Fitting an antibody Fv to a helix of single-stranded DNA-binding protein

How does an antibody hold a surface that mixes charge with grease? The site here is a short helix bearing a lysine, an aspartate, a leucine, a cysteine and a tyrosine, with strand residues alongside. Charged groups need partners to repay the water they give up, while nonpolar ones need a close fit, and a binder has to supply both in a small space.

The target is a single-stranded DNA-binding protein from the Neoptera, a group of winged insects, and the sequence may cover just one domain. All the structures and binding outcomes here come from computation, and none has been measured in a laboratory.

The target sequence: MKVSFLFIGLNHVTLLGRVGGDPQKRGSEDHPVVLFTLATHTNHKYSSGEFIQKTDWHKICVFKPKLRDCVYNYLKKGQRILVNGRISYNEFKDAEERNILTTTIIADNIIFFQ

The starting Fv: VH: EVQLVESGGGLVQPGGSLRLSCAASEFTIKKNEMSWVRQAPGKGLEWVSVISKDGSTNYADSVKGRFTISRDNSKNTLYLQMNSLRAEDTGVYYCARGLYSFFDYWGQGTLVTVSS VL: DIQMTQSPSSLSASVGDRVTITCQASQDISDDLNWYQQKPGKAPKLLIFDVSTMFTGVPSRFSASGSGTDFTFTISSLQPEDIATYYCHQDKNLPWTFGQGTRLEIK

Here is the predicted structure of the unmutated complex.
């Protein structure tokens, strides 16, 4: 048996935010995934002194069976959670054969708050 | 809110039989993995049996051949048929819903006492 | 079969104390370890699944960690309502098995 460990990087993302909508089940019956969005807020202060709050929407994917099923059954829009996971980039072609780049966070663990 | 209500427990002599029922509300038994877990008086938890979404079943070695897990999807009810009961089968029997393979909802339990 | 061994079997602590319970599997179970709380006269309740993932509604004073064969459950600041027996549970392989339980008392 030959196993290649050519390189190992660190890919870790931690997000604390609120769920944007109820989780959606996607994928095949044999390979399901659960998707939801997570909003995080940051404040930006410009050199002018202007103060703006920014909201970023993160696409969260859950593949791990036990976490996936827990999220699907229990996670609700507006709930505050912390997500630990990794960032993933995918490219696919749409119906017009254009390359579409998507960015997702693959959840490894979720902490549910109140 | 999800509820699981067990019934059918009682006192039975060794070698006797009982059928336990577990009525579910607010979810569909057919779409979920369902288990029986028992607890002897003053003792810990012991998994007894599972029925998967596809209807396949598995049993702890201590009950294989004597117990049968089943469901009636039209009544949304889980069953445990217990035959050839022994003193060591005494305990509280919990119906539990599996969220994949761990148990997110439990009933209140029904007591089975096997004694002469 | 996978044997699950909890330590200690019983524990007495004061309100506000940090409480630690350990669970050891007889073989590698990866991350397939869950924790339940059972209050006297009640059914068990799920607290933590997949080693460290807190179930919804579980107070933040509960946490857990570990991997492979050695797992730890912690209550950071014991409260009176935490009187219960705590069970670890492996769901890696059938038959699924529980630890023997740890009975937690105040004082």
């Amino acid at each position: 048996m030959k196993v290649s460990f050519l390189f190992i990087g660190l890919n870790h993302v931690t997000l604390l935010g609120r769920v944007g909508g109820d989780p959606q089940k996607r994928g095949s019956e044999d390979h399901p995934v659960v998707l939801f969005t997570l909003a995080t807020h940051t404040n930006h202060k410009y050199s002018s002194g202007e103060f703006i709050q920014k909201t970023d929407w993160h696409k969260i994917c859950v593949f791990k069976p036990k976490l996936r099923d827990c999220v699907y059954n229990y996670l609700k829009k507006g709930q505050r959670i912390l997500v630990n996971g990794r960032i993933s980039y995918n490219e696919f072609k749409d119906a017009e054969e254009r390359n579409i780049l998507t960015t997702t966070i693959i959840a490894d663990n979720i902490i549910f708050f109140q | 809110e999800v509820q699981l209500v067990e019934s059918g427990g009682g006192l039975v002599q060794p070698g006797g039989s009982l059928r336990l029922s577990c009525a579910a509300s607010e979810f569909t038994i057919k779409k979920n993995e369902m288990s029986w877990v028992r607890q002897a008086p003053g003792k810990g938890l012991e998994w007894v049996s599972v029925i998967s979404k596809d209807g396949s079943t598995n049993y702890a070695d201590s009950v294989k051949g004597r117990f049968t897990i089943s469901r009636d999807n039209s009544k949304n009810t889980l069953y445990l048929q217990m035959n050839s009961l022994r003193a060591e089968d005494t305990g509280v029997y919990y119906c539990a819903r599996g969220l994949y393979s761990f148990f997110d909802y439990w009933g209140q339990g029904t007591l089975v006492t096997v004694s002469s | 079969d996978i044997q699950m061994t909890q330590s200690p079997s019983s524990l007495s602590a004061s309100v506000g104390d940090r409480v630690t319970i350990t669970c050891q599997a007889s073989q590698d179970i990866s991350d397939d370890l869950n924790w339940y709380q059972q209050k006297p006269g009640k059914a068990p309740k799920l607290l933590i699944f997949d080693v460290s993932t807190m179930f919804t509604g579980v107070p933040s004073r509960f946490s857990a960690s570990g991997s492979g064969t050695d797992f730890t459950f912690t209550i950071s600041s014991l409260q009176p309502e935490d009187i219960a027996t705590y069970y670890c549970h492996q769901d890696k392989n059938l038959p699924w098995t529980f630890g023997q339980g740890t009975r937690l008392e105040i004082k």

Numbering runs sequentially along each chain, without an antibody numbering scheme. Binder residues carry the prefix VH or VL. Each candidate makes one swap in the reference, meaning the best design so far, which at first is the starting Fv.

1. Could VL D91T cost the binder some of its grip on the target? Yes, the predicted grip loosens. In the reference, this CDR-L3 aspartate forms a salt bridge with target K66, on the helix. Threonine is neutral and branches close to the backbone, so it cannot make that ion pair. The lost charge is a plausible cause, though the candidate yields no dependable model of the complex in which to check.

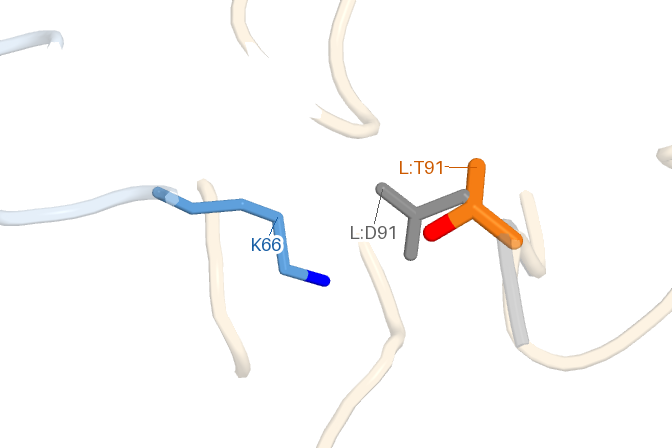
VL D91T beside target K66, laid onto the reference pose, with the old side chain gray, the new one orange and target residues blue. Throughout, dashed lines are the polar contacts of just the one model drawn; the text goes by what most predictions agree on, which may be fewer bonds.

2. What is your best estimate: does VL D91E strengthen, weaken or preserve binding? It weakens it, by this estimate, and the binder's placement is again uncertain. Glutamate keeps the negative charge but carries it one methylene farther out. Since threonine also falls short, the salt bridge to target K66 seems to depend on the length of the side chain as well as its charge.

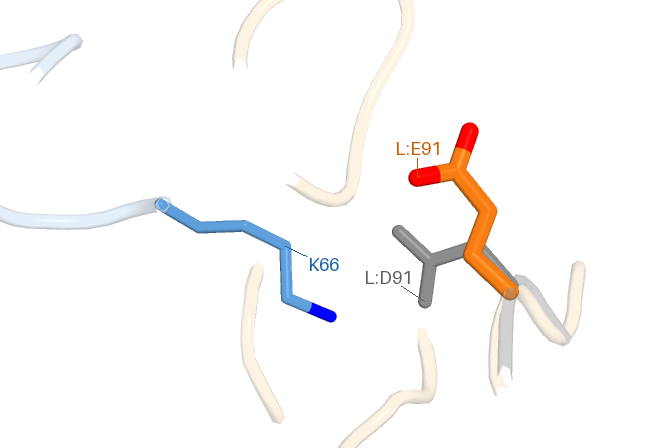
VL D91E and target K66, with the candidate laid onto the reference pose.

3. Tell me, does the VH Y100F candidate gain or lose affinity? It loses predicted affinity. The CDR-H3 tyrosine rests against target P65 and K66, and phenylalanine keeps the ring while dropping the hydroxyl. A wholly nonpolar ring may sit poorly by this charged stretch of helix, but the old contacts show no role for the hydroxyl and the new ones cannot be trusted.

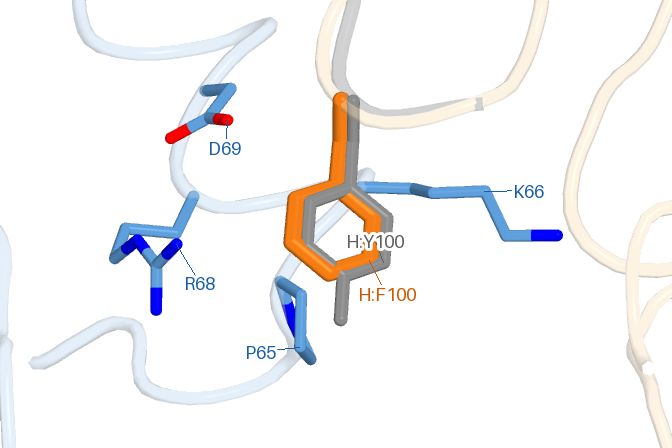
VH Y100F with target P65, K66, R68 and D69.

4. Is VL D31Y worth pursuing for binding? No, it is predicted to bind worse. This CDR-L1 aspartate has no lasting contact with the target, and the tyrosine candidate settles into no convincing pose. The swap removes a negative charge and adds a large ring, but the contacts do not explain the loss.

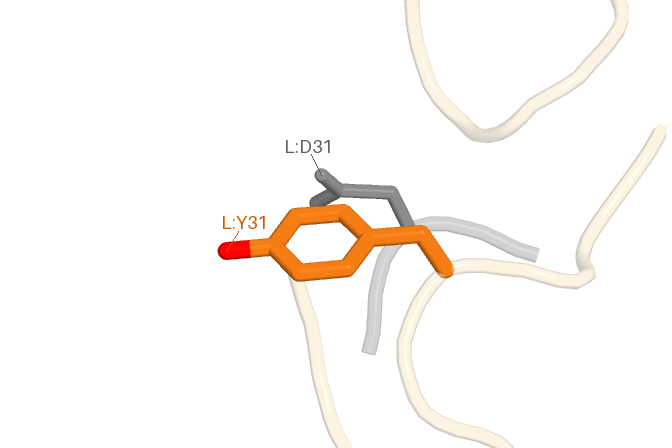
VL D31Y, with no target residue close enough to be drawn.

5. Would VH D104R count as an affinity-maturing change? No, it erodes computed affinity. The aspartate, at the base of CDR-H3, lies against target Y74 and hydrogen-bonds to it. Arginine is much longer, has the opposite charge and cannot accept a hydrogen bond through its side chain. It probably disrupts that pairing, although no reliable geometry emerges.

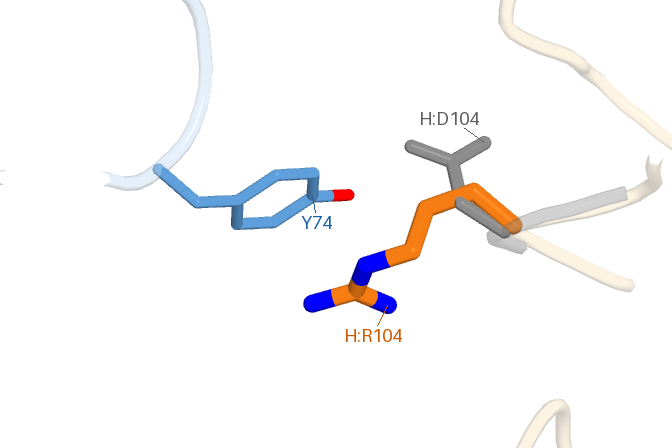
VH D104R and target Y74, with the candidate laid onto the reference pose.

6. Could VH F102W loosen the binder's hold? Yes, the modelled hold loosens. This CDR-H3 phenylalanine leans on target K66, whose long hydrocarbon stem offers nonpolar surface. Tryptophan brings a larger, double ring to a lysine already surrounded by binder residues. Crowding is a reasonable guess, but the complex is too uncertain to confirm it.

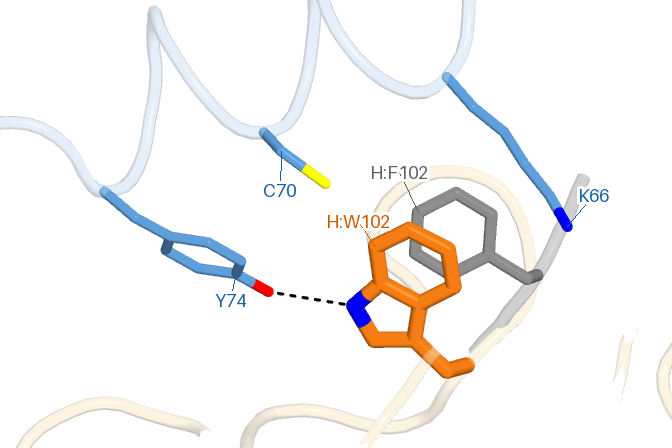
VH F102W with target K66, C70 and Y74.

7. Would you estimate that VH Y100S strengthens, weakens or preserves binding? It strengthens it, by this estimate. Serine still touches target P65 and K66, as tyrosine did, and adds a hydrogen bond to target D69. Nearby, VH L99 loses its contact with target N73. Set beside the phenylalanine result, this suggests that the ring is dispensable and that a small polar residue serves the aspartate better. This candidate becomes the reference.

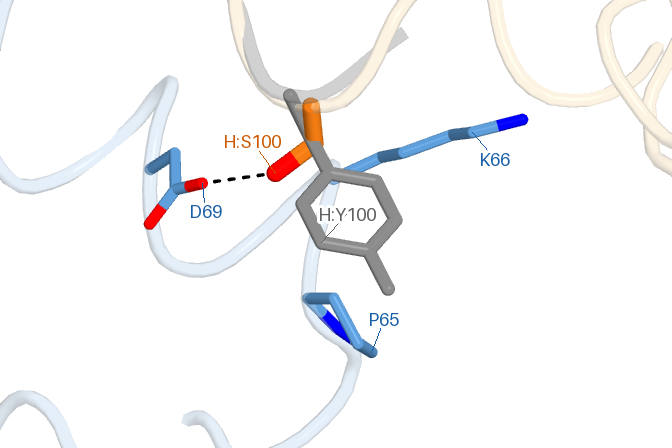
VH Y100S with target P65, K66 and D69.

8. Tell me whether VH L99V gains or loses affinity. It loses a great deal, in the prediction. The CDR-H3 leucine lies across target D69, C70 and Y74, along one face of the helix. Valine is also nonpolar, but it is shorter and branches earlier, and with it the binder finds no credible pose. Nonpolar character alone appears insufficient without leucine's reach and shape.

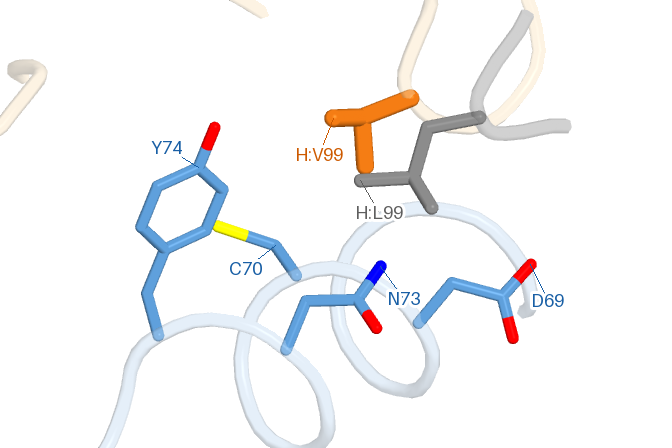
VH L99V with target D69, C70, N73 and Y74.

9. Is VL D32E worth pursuing? Not for binding, which is predicted to stay about the same. The CDR-L1 aspartate forms a salt bridge with target K66, and glutamate forms it too. This position evidently has room for the extra methylene that VL 91 does not tolerate. With nothing gained, the reference keeps its aspartate.

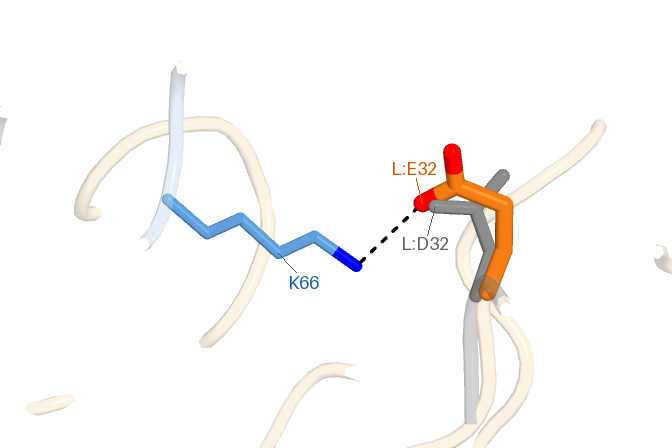
VL D32E with target K66.

10. Would VL T53I be considered an affinity-maturing change? Yes, it matures predicted affinity. The CDR-L2 threonine hydrogen-bonds to target N109, on a strand. Isoleucine gives up that bond and nestles against target L67 on the helix. Covering a leucine with another hydrocarbon side chain probably pays better than a hydrogen bond that water can also supply. The swap joins VH Y100S in the reference.

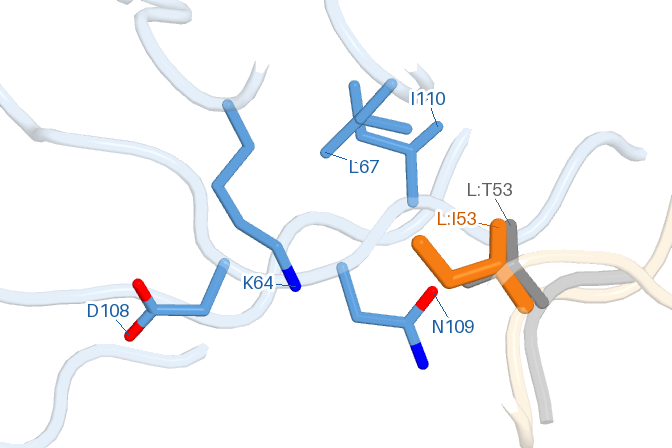
VL T53I with target K64, L67, D108, N109 and I110.

11. Could VL D32V cost the binder some grip? Yes, the computed grip loosens sharply. Where aspartate makes a salt bridge with target K66, valine only grazes the lysine. Both acids serve at this position, so the likely trouble is that a hydrocarbon offers the lysine's charged tip nothing in return for the partner it loses.

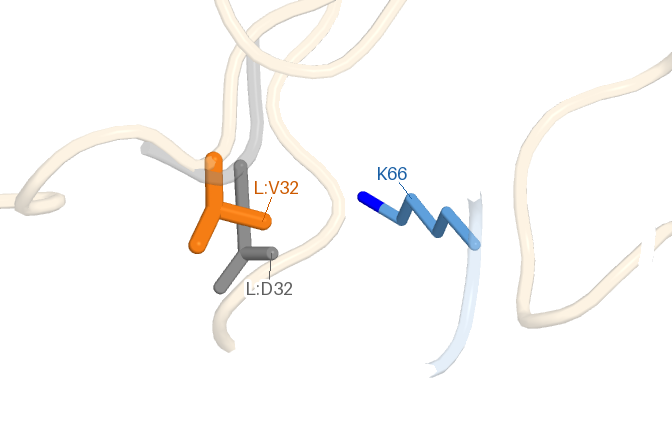
VL D32V with target K66.

12. What would you estimate for VL D32N: stronger, weaker or preserved binding? Weaker, by this estimate. Asparagine has nearly the shape of aspartate but no charge, and the salt bridge to target K66 becomes a plain hydrogen bond. VH S100 picks up contact with target P65, and VL D91 fits more snugly against the lysine, without making up the difference. The series suggests that an acid suits best, a neutral polar group less well and a hydrocarbon least.

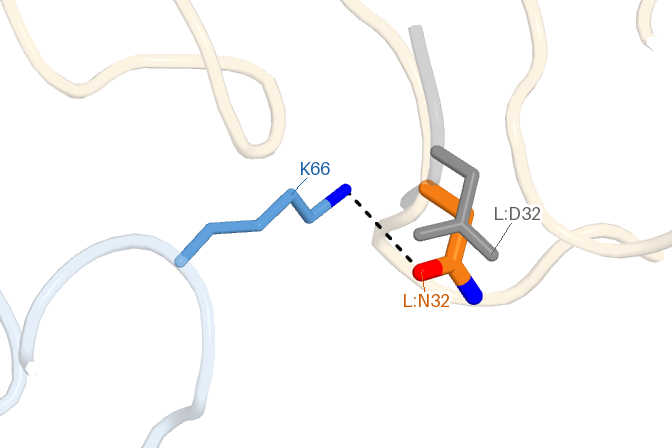
VL D32N with target K66.

13. Tell me, does the VH D104E candidate gain or lose affinity? It is predicted to lose affinity. Glutamate lies against target Y74 and hydrogen-bonds to it just as aspartate does, so the contacts leave the loss unexplained. A longer, more flexible side chain may cost more to hold in place, which would also fit the arginine result.

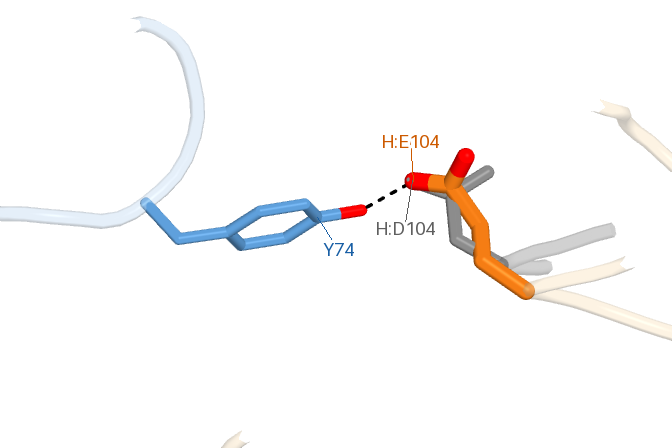
VH D104E with target Y74.

14. Is VL D91N worth pursuing for binding? No, it is expected to bind far worse, and its position on the target is left unresolved. Asparagine preserves aspartate's size while removing the charge that pairs with target K66. Glutamate keeps the charge at another length, and threonine changes both charge and shape. As each falls short, this position appears to need a carboxylate at just the reach of aspartate.

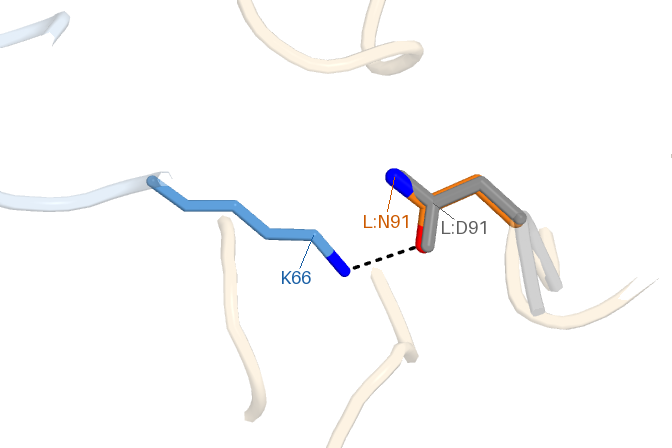
VL D91N and target K66, with the candidate laid onto the reference pose.

15. Would VH S100D qualify as affinity maturation? No, it erodes modelled affinity. Serine touches target K66 and hydrogen-bonds to target D69. Aspartate keeps the lysine contact but loses the hydrogen bond, and it sets its own negative charge close to target D69. Repulsion is the likely cost, a reminder to check an acid's other neighbours before placing it near a lysine.

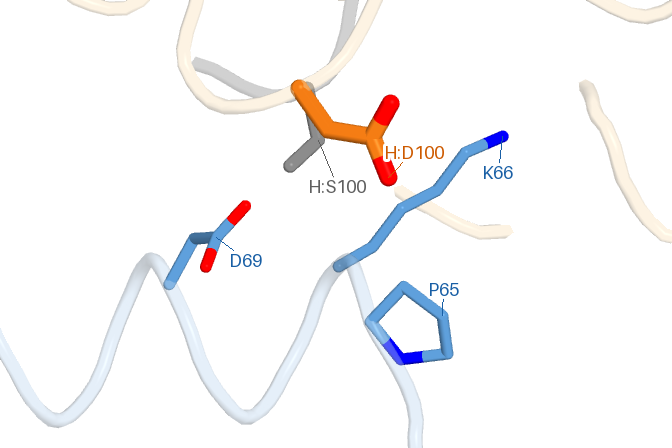
VH S100D with target P65, K66 and D69.

16. Could VH L99D weaken the binder's grip? Yes, the predicted grip slackens greatly, and no trustworthy arrangement of the complex remains. Leucine covers target D69, C70 and Y74, whereas aspartate would bring a charge against a largely nonpolar patch, next to another acid. Like valine, it also lacks leucine's bulk, so both results point to a need for a well-fitted hydrophobic side chain.

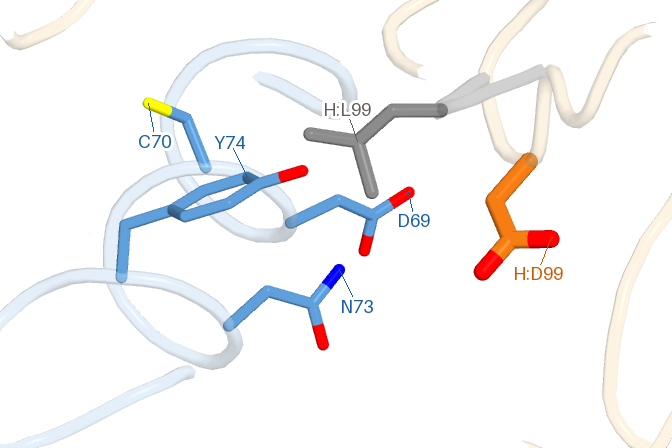
VH L99D with target D69, C70, N73 and Y74.

17. Give me your best estimate: does VH F102L strengthen, weaken or preserve binding? It strengthens it greatly, by this estimate. Leucine rests on target K66 as phenylalanine did, but the surroundings shift. VL N34 gains a hydrogen bond to the lysine, VL D91 presses against it, and the backbone of VH S100 hydrogen-bonds to target D69. Meanwhile target Y74 loses its hydrogen bond with VH R97 and its contact with VH Y105. Since the larger tryptophan does worse, a smaller side chain probably lets the lysine settle among its VL partners. This candidate becomes the reference.

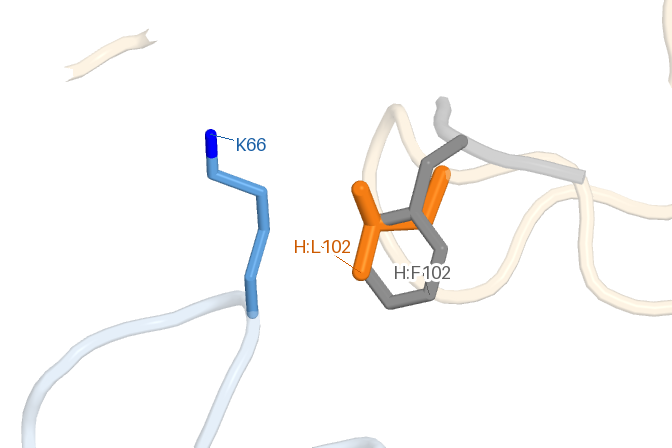
VH F102L with target K66.

18. Tell me whether the VH K31D candidate gains or loses affinity. Neither, as predicted affinity is essentially unchanged. The swap reverses a charge in CDR-H1, but neither lysine nor aspartate stays in touch with the target, which is consistent with so little effect. The reference keeps its lysine.

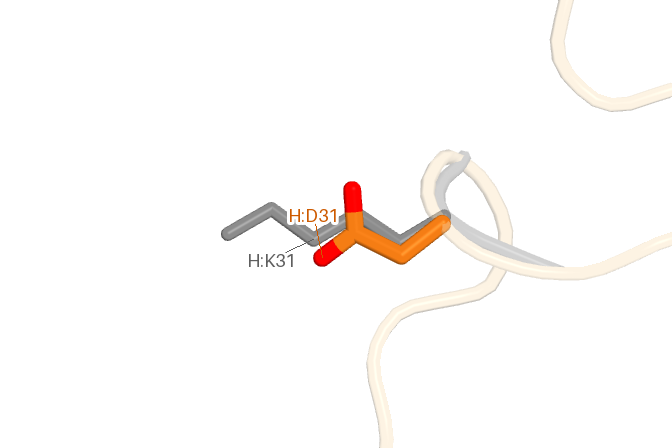
VH K31D, with no target residue near enough to be drawn.

The best design overall is candidate 17, carrying VH Y100S/F102L and VL T53I. It is predicted to bind far better than the starting Fv, although confidence in its modelled interface is only moderate.

Its sequence: VH: EVQLVESGGGLVQPGGSLRLSCAASEFTIKKNEMSWVRQAPGKGLEWVSVISKDGSTNYADSVKGRFTISRDNSKNTLYLQMNSLRAEDTGVYYCARGLSSLFDYWGQGTLVTVSS VL: DIQMTQSPSSLSASVGDRVTITCQASQDISDDLNWYQQKPGKAPKLLIFDVSIMFTGVPSRFSASGSGTDFTFTISSLQPEDIATYYCHQDKNLPWTFGQGTRLEIK

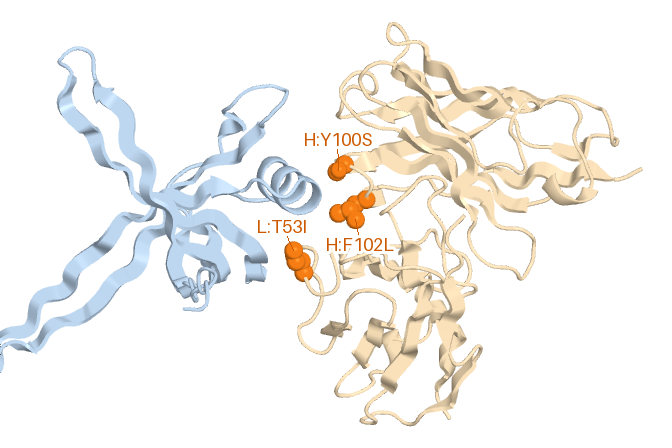
The whole final complex, with the target pale blue, the binder pale orange and the side chains that differ from the start shown as orange spheres.

So what does this target want from a binder? Above all, the predictions favor a fitted, acidic pocket for target K66. VL D32, D50 and D91 form salt bridges with it, VL N34 adds a hydrogen bond, and VL F49 and VH L102 lie along it. VL 91 prefers aspartate, VL 32 accepts either acid, and VH 102 does best with leucine, the smallest side chain tried there.

Along the rest of the helix, the predictions favor leucine at VH 99, covering target D69, C70, N73 and Y74, and a small, neutral serine at VH 100, where the final model bonds to target D69 through the backbone. Target Y74 is best met by a short acid at VH 104. A hydrophobic isoleucine suits VL 53, against target L67 and, in the final model, N109. VL F55 and T56 extend the contact over target C70, Y74 and F112, but like VL N34, F49 and D50 they are never swapped, so their preferences are untested.

The same predictions argue against neutralizing VL 32 or 91, lengthening VL 91 or VH 104, shortening VH 99, putting aromatic rings at VH 100 or 102 or tyrosine at VL 31, and setting an acid beside target D69.